# Shaping a minibinder against a TIGR04076 family protein

The surface covered by this binder, on a bacterial TIGR04076 family protein, combined a short helical stretch with loops containing tryptophan and proline. The binder was a helical protein of 90 residues. All structures and effects on binding were computed estimates, and none was tested experimentally.

Target sequence: MMAKVRITVVKRPVHEDLIDAYINKERYPDGFGRCPLWDEKKEFIVENWPDEPADFPCDWAWTDIQRDVAMLLFGANPPWMARPGTAISCCSDGFRPVSFLLERIEE

Starting binder: SQLEGFIEIVNRGIKATEKALEKKDFKKFLFYFNALKDLLEFFAALALQDGGLDIFFDDPEDRKEAEEVIEESLEILKELYEEYLKAKNQ

This is the structural model for those sequences.
């Protein structure tokens, strides 16, 4: 199978109320904002699952989303998505979970 | 088919895990091993529920065969983990 998956950062939420209530303020005295790892590049191609894209900046996020990547690659079409071959996933940072659109391409 | 795709992805994960172990790249081994284990255990848990695999496998025959692939592949992962423990403790 020659399919690939495109990962696109589509939203970077920040839960300010949770940060204000629960962040370790000694460790983050200047605040805790949206994840900066995605400022320069927001689109990545998964060439060879289970390898993450070479320029993917966050191993944490990869471990959170790679199962959804694999499911798309084997041909699953989550029924809650408007288009076949897509999924919405996110990293597990509870304060600022980055949202990714996953798209199967090149079937 | 979705079953053929599932088998291919699982085999790709097994081969990647095996290759990392042969090179003694234990960081990559753990990443690949855990990625594949997570995929297989997720689908194994779904298979215990009536209709759990229906969301991901349209053909009922594929669902049944996917369960067999899951069981066989988890056993392979168990063997690879045992080999990893031997290799890292040398």

The target's helical stretch ran from Q66 to F74, with the loops at N48–D51 and G75–W80. Each design below changed the template, meaning the best binder so far. The first template was the starting sequence, which could not be placed reliably on the target.

## 1. F56->Y + F57->W

These neighboring binder loop residues had no established contacts. The design came out level in the prediction and was not kept. Enlarging both aromatics left the placement uncertain.

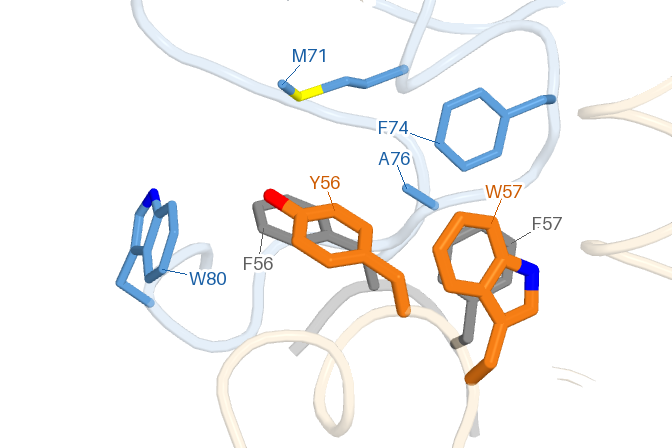
F56->Y + F57->W near target M71, F74, A76 and W80, with old side chains gray, new ones orange and target residues blue. Here and below, any dashes link polar atoms that lie close in one sampled model; a bond that most other predictions lack is treated as absent in the text.

## 2. A35->L

A35, in the binder's second helix, likewise had no known partner. The design came out behind in the prediction and was dropped. With its placement still unresolved, contacts offered no explanation.

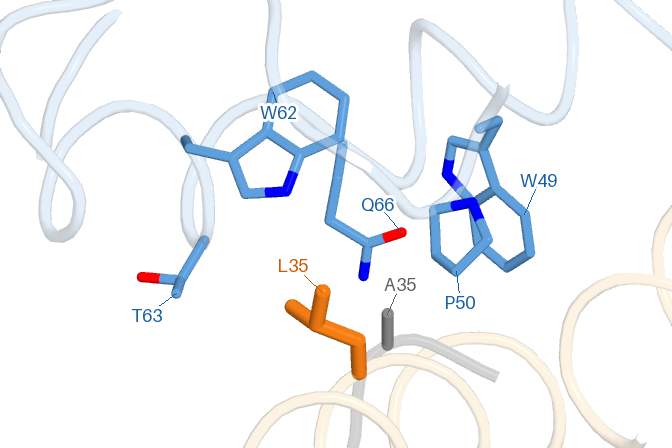
A35->L near target W49, P50, W62 and Q66.

## 3. F42->Y + F43->Y + F56->Y

Binder F42 and F43 lay in helix 2 and F56 in the loop, all without defined contacts. This design came out ahead in the prediction and became the template.

The binder now had a credible placement: Y42 rested against target R67, Y43 against target F74, and Y56 against target M71, F74 and A76. Tyrosine keeps the ring while adding a polar tip, which may suit a partly exposed surface. Credit belonged to the set, especially as Y56 had not helped alongside W57.

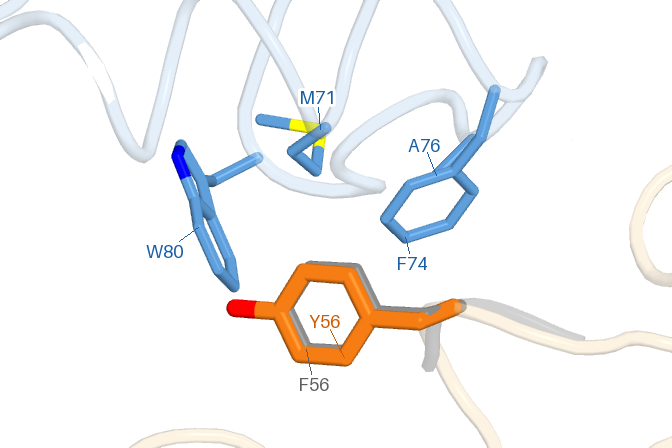
F56->Y near target M71, F74, A76 and W80.

## 4. I9->V + A35->L + L39->D

Binder I9, in helix 1, touched target W49, L73 and F74. A35 formed a backbone hydrogen bond with target Q66, and L39, in helix 2, lay against target W49 and A70. Predicted affinity was about unchanged, so the template stayed.

V9 kept the same partners, and L35 met target W49 and Q66. D39 hydrogen-bonded to target Q66 and formed a salt bridge with target R67, while binder D38 lost its own bridge to that arginine. Gains and losses may have canceled.

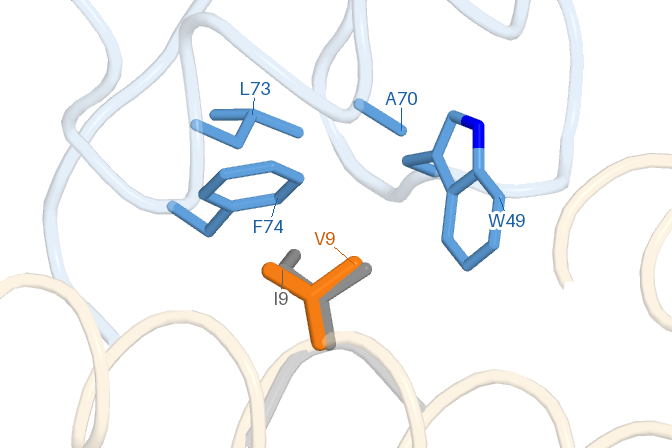
I9->V near target W49, A70, L73 and F74.

## 5. G5->W + E8->I + F57->M

In binder helix 1, G5 grazed target F74 and E8 grazed target M2, while loop residue F57 leaned on target F74. The changes were expected to reduce affinity and were discarded. The placement became uncertain, perhaps because tryptophan crowded target F74 or methionine removed an aromatic partner.

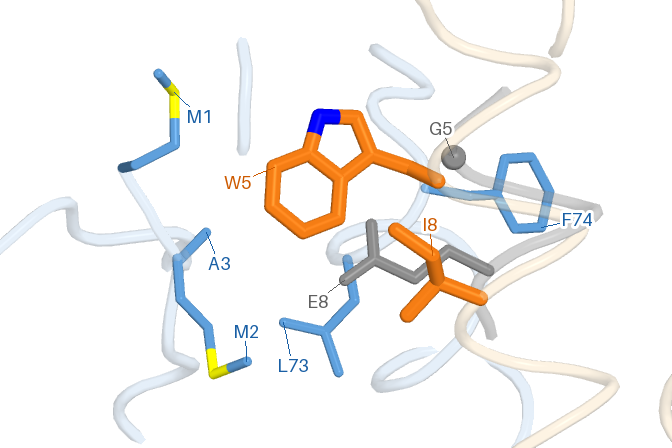
G5->W + E8->I near target M2, L73 and F74.

## 6. R12->Y + Y32->F + Y43->F

Binder R12, in helix 1, brushed target M2, N48 and W49. Y32, in helix 2, lay against target P50 and D51, hydrogen-bonding to the latter, and Y43 touched target F74. In the prediction this design came out behind, and the template stood.

No dependable placement remained. Losing the Y32 hydroxyl was a plausible cause, though the other changes could have contributed.

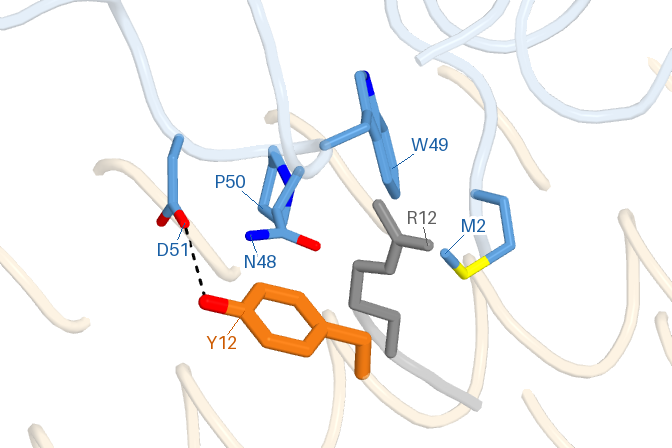
R12->Y near target M2, N48, W49 and P50.

## 7. I55->N

Binder loop residue I55 sat against target P79 and W80. The change was expected to enhance affinity and was carried forward.

N55 kept both partners, and neighboring Y56 now reached target W80. Asparagine accommodates turns more readily than beta-branched isoleucine, so it may have let the loop settle.

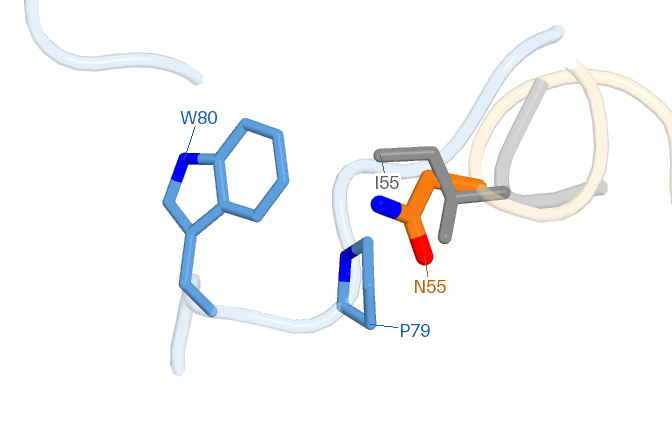
I55->N near target P79 and W80.

## 8. Q2->N + L39->D

Binder Q2, in helix 1, touched target G75 and hydrogen-bonded to its backbone, while L39 contacted target W49 and A70. The pair came out far behind in the prediction and was not kept.

The shorter N2 lost the hydrogen bond. D39 traded its nonpolar partners for target Q66 and R67, and binder N55 and Y56 left target W80. Because aspartate had been tolerated in design 4, its cost probably depended on context, such as having L35 nearby to cover target W49.

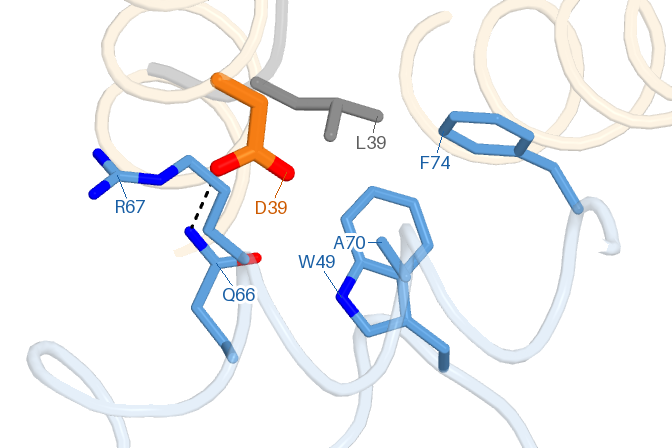
L39->D near target W49, Q66, R67 and A70.

## 9. Q2->E + Y42->F + N55->I

Binder Q2 bonded to the target G75 backbone, Y42 rested on target R67, and N55 met target P79 and W80. A large reduction in affinity was expected, leaving the template in place.

F42 and I55 kept those partners, but Y56 lost target W80, consistent with design 7. E2 only skimmed the target, probably because glutamate lacks the amide that can donate a hydrogen bond to a backbone carbonyl.

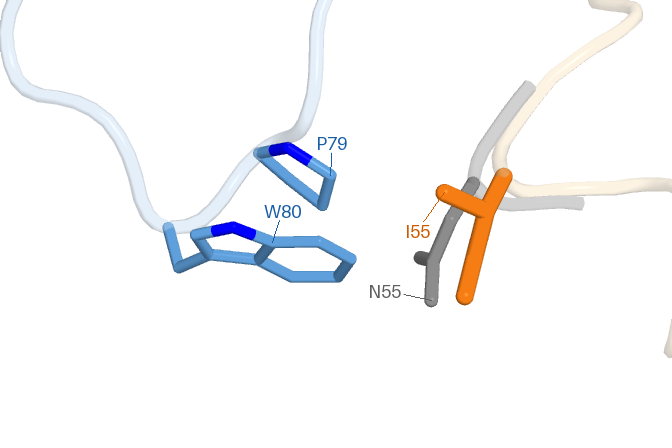
N55->I near target P79 and W80.

## 10. L36->A + Y42->L + Y56->E

Binder L36, in helix 2, grazed target W49, Y42 met target R67, and Y56 lay against target M71, F74, A76 and W80. The prediction put this design far behind, and it was dropped.

It could no longer be placed reliably. Putting a charge against the nonpolar patch under Y56 was a likely contributor, although it was not tested alone.

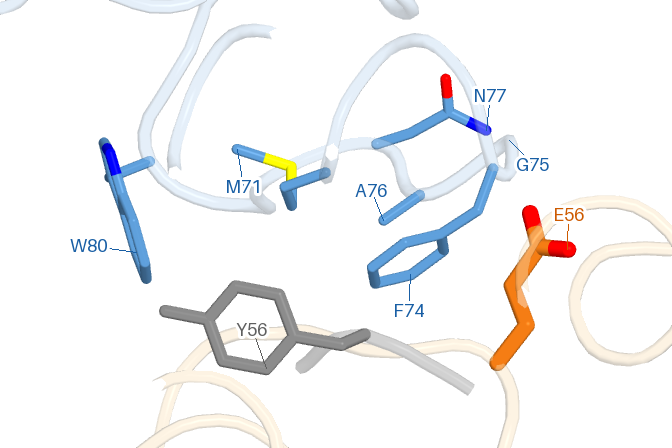
Y56->E overlaid on the template's pose, near target M71, F74, A76 and W80.

## 11. L39->I + S73->G

Binder L39 touched target W49 and A70, while S73, in helix 3, had no lasting target contact. Together the changes were expected to enhance affinity, and both entered the template.

I39 kept its partners and added target R67. Binder R12 settled against target W49 and P50, although D38 lost a hydrogen bond to target Q66. Isoleucine may have fitted better while remaining nonpolar, but G73, still without a steady contact, could have acted indirectly.

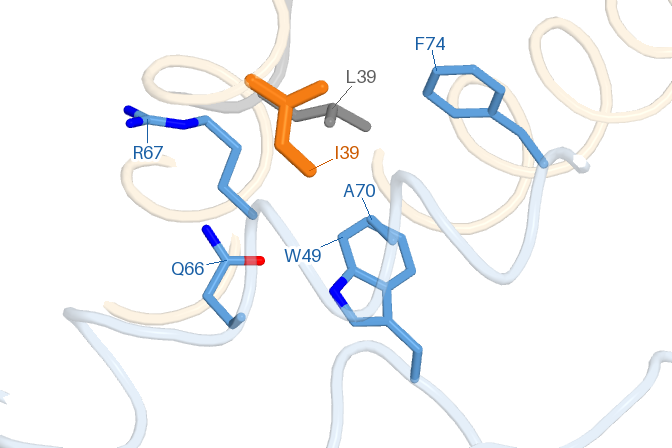
L39->I near target W49, R67 and A70.

## 12. G5->V + F31->T

Binder G5 lightly touched target F74, and F31, in helix 2, rested on target W62. This design came out far behind in the prediction and was set aside.

Its placement was uncertain. As in design 5, bulk at position 5 may have crowded the interface, though the effect of T31 could not be separated.

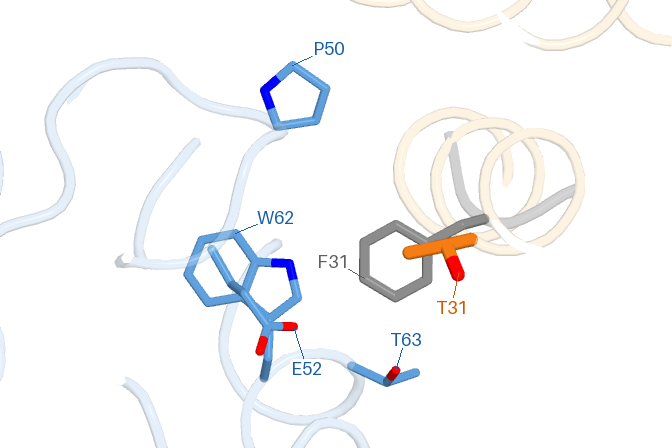
F31->T near target P50, E52, W62 and T63.

## 13. K27->S + F31->K

In binder helix 2, K27 had no persistent target partner, while F31 contacted target W62. The design came out ahead in the prediction and replaced the template.

Neither new residue held a steady target contact, so contacts did not explain the gain. The F31 ring was apparently dispensable, adding to the suspicion on V5 in design 12.

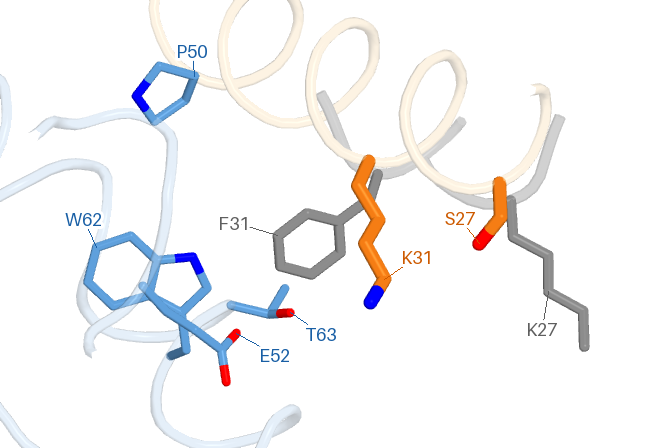
F31->K + K27->S near target P50, E52, W62 and T63.

## 14. A35->D + Y43->L

Binder A35 made its backbone hydrogen bond with target Q66, and Y43 lay against target F74. These changes were expected to reduce affinity sharply and were not adopted.

D35 kept that bond and added one to target W62. L43, however, met target M71 instead of F74, while binder I9 lost target F74 and Y56 lost target W80. The new polar contact apparently could not offset the disturbed packing.

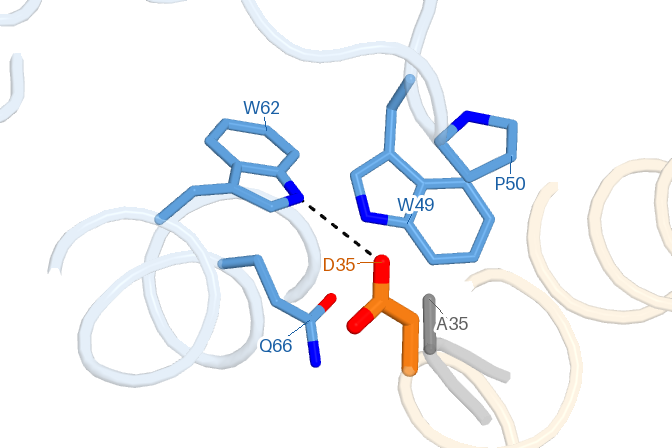
A35->D near target W49, P50, W62 and Q66.

## 15. Y43->K

Binder Y43, in helix 2, rested against target F74. The design came out far behind in the prediction, so tyrosine stayed.

K43 found no stable partner, and Y56 lost target W80, despite a new salt bridge between binder K31 and target E52. This lone change suggested that a flexible, charged side chain could not replace the ring beside target F74.

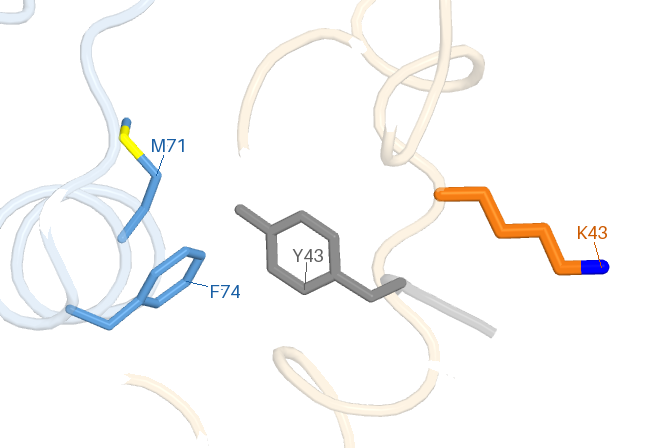
Y43->K near target M71 and F74.

## 16. G5->A

Binder G5, in helix 1, only brushed target F74. The prediction showed essentially no change, and glycine was retained.

A5 packed against target F74, but binder I9 and Y56 lost contact with that ring. There seemed to be room for a methyl group, though only at the expense of other contacts.

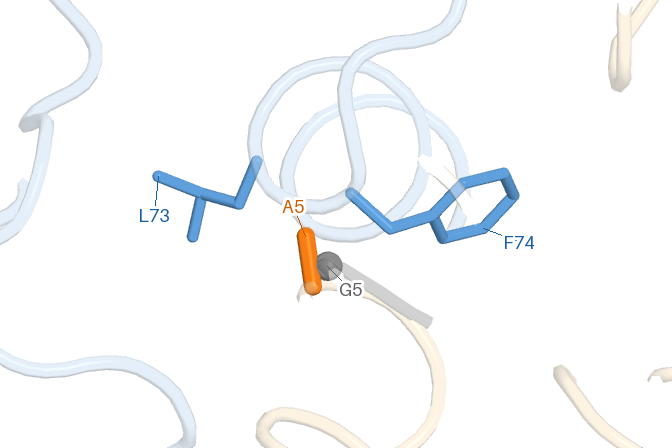
G5->A near target L73 and F74.

## What this target wants

Design 13 was the best overall, coming out far ahead of the start in the prediction, with a confidently modeled interface. It carried K27->S + F31->K + L39->I + F42->Y + F43->Y + I55->N + F56->Y + S73->G.

Final binder: SQLEGFIEIVNRGIKATEKALEKKDFSKFLKYFNALKDILEYYAALALQDGGLDNYFDDPEDRKEAEEVIEEGLEILKELYEEYLKAKNQ

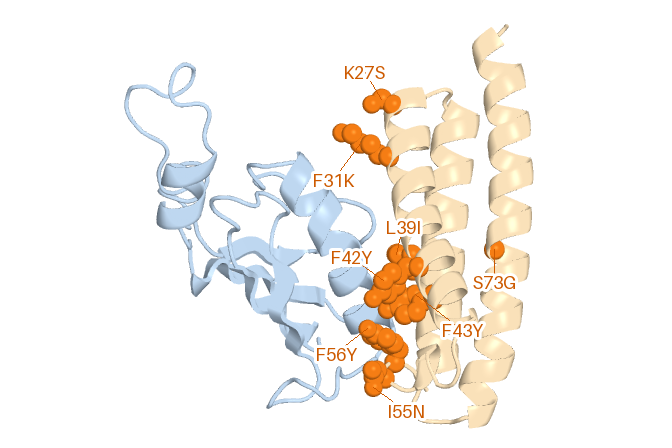
The final complex, with the target pale blue, the binder pale orange and side chains that differ from the start as orange spheres.

The predictions favored surrounding target F74 with aromatic and nonpolar side chains: binder F6, I9, Y43, Y56 and F57. Y43 had the most direct support. In the loop, they favored asparagine at binder position 55, with Y56 reaching target W80.

Around target W49 and P50, the favored binder used I9, R12, A16, Y32 and a nonpolar I39. Polar contacts completed the interface: binder Q2 with the target G75 backbone, R12 with the target W49 backbone, Y32 with target D51, and the A35 backbone with target Q66. Binder D38 formed a salt bridge with target R67, against which Y42 also rested.

The predictions argued against lysine at binder position 43 and, less directly because changes were combined, against bulk beyond alanine at 5, acid at 56 and replacing Q2. New hydrogen bonds or salt bridges brought no predicted gain when they came at the expense of nonpolar packing.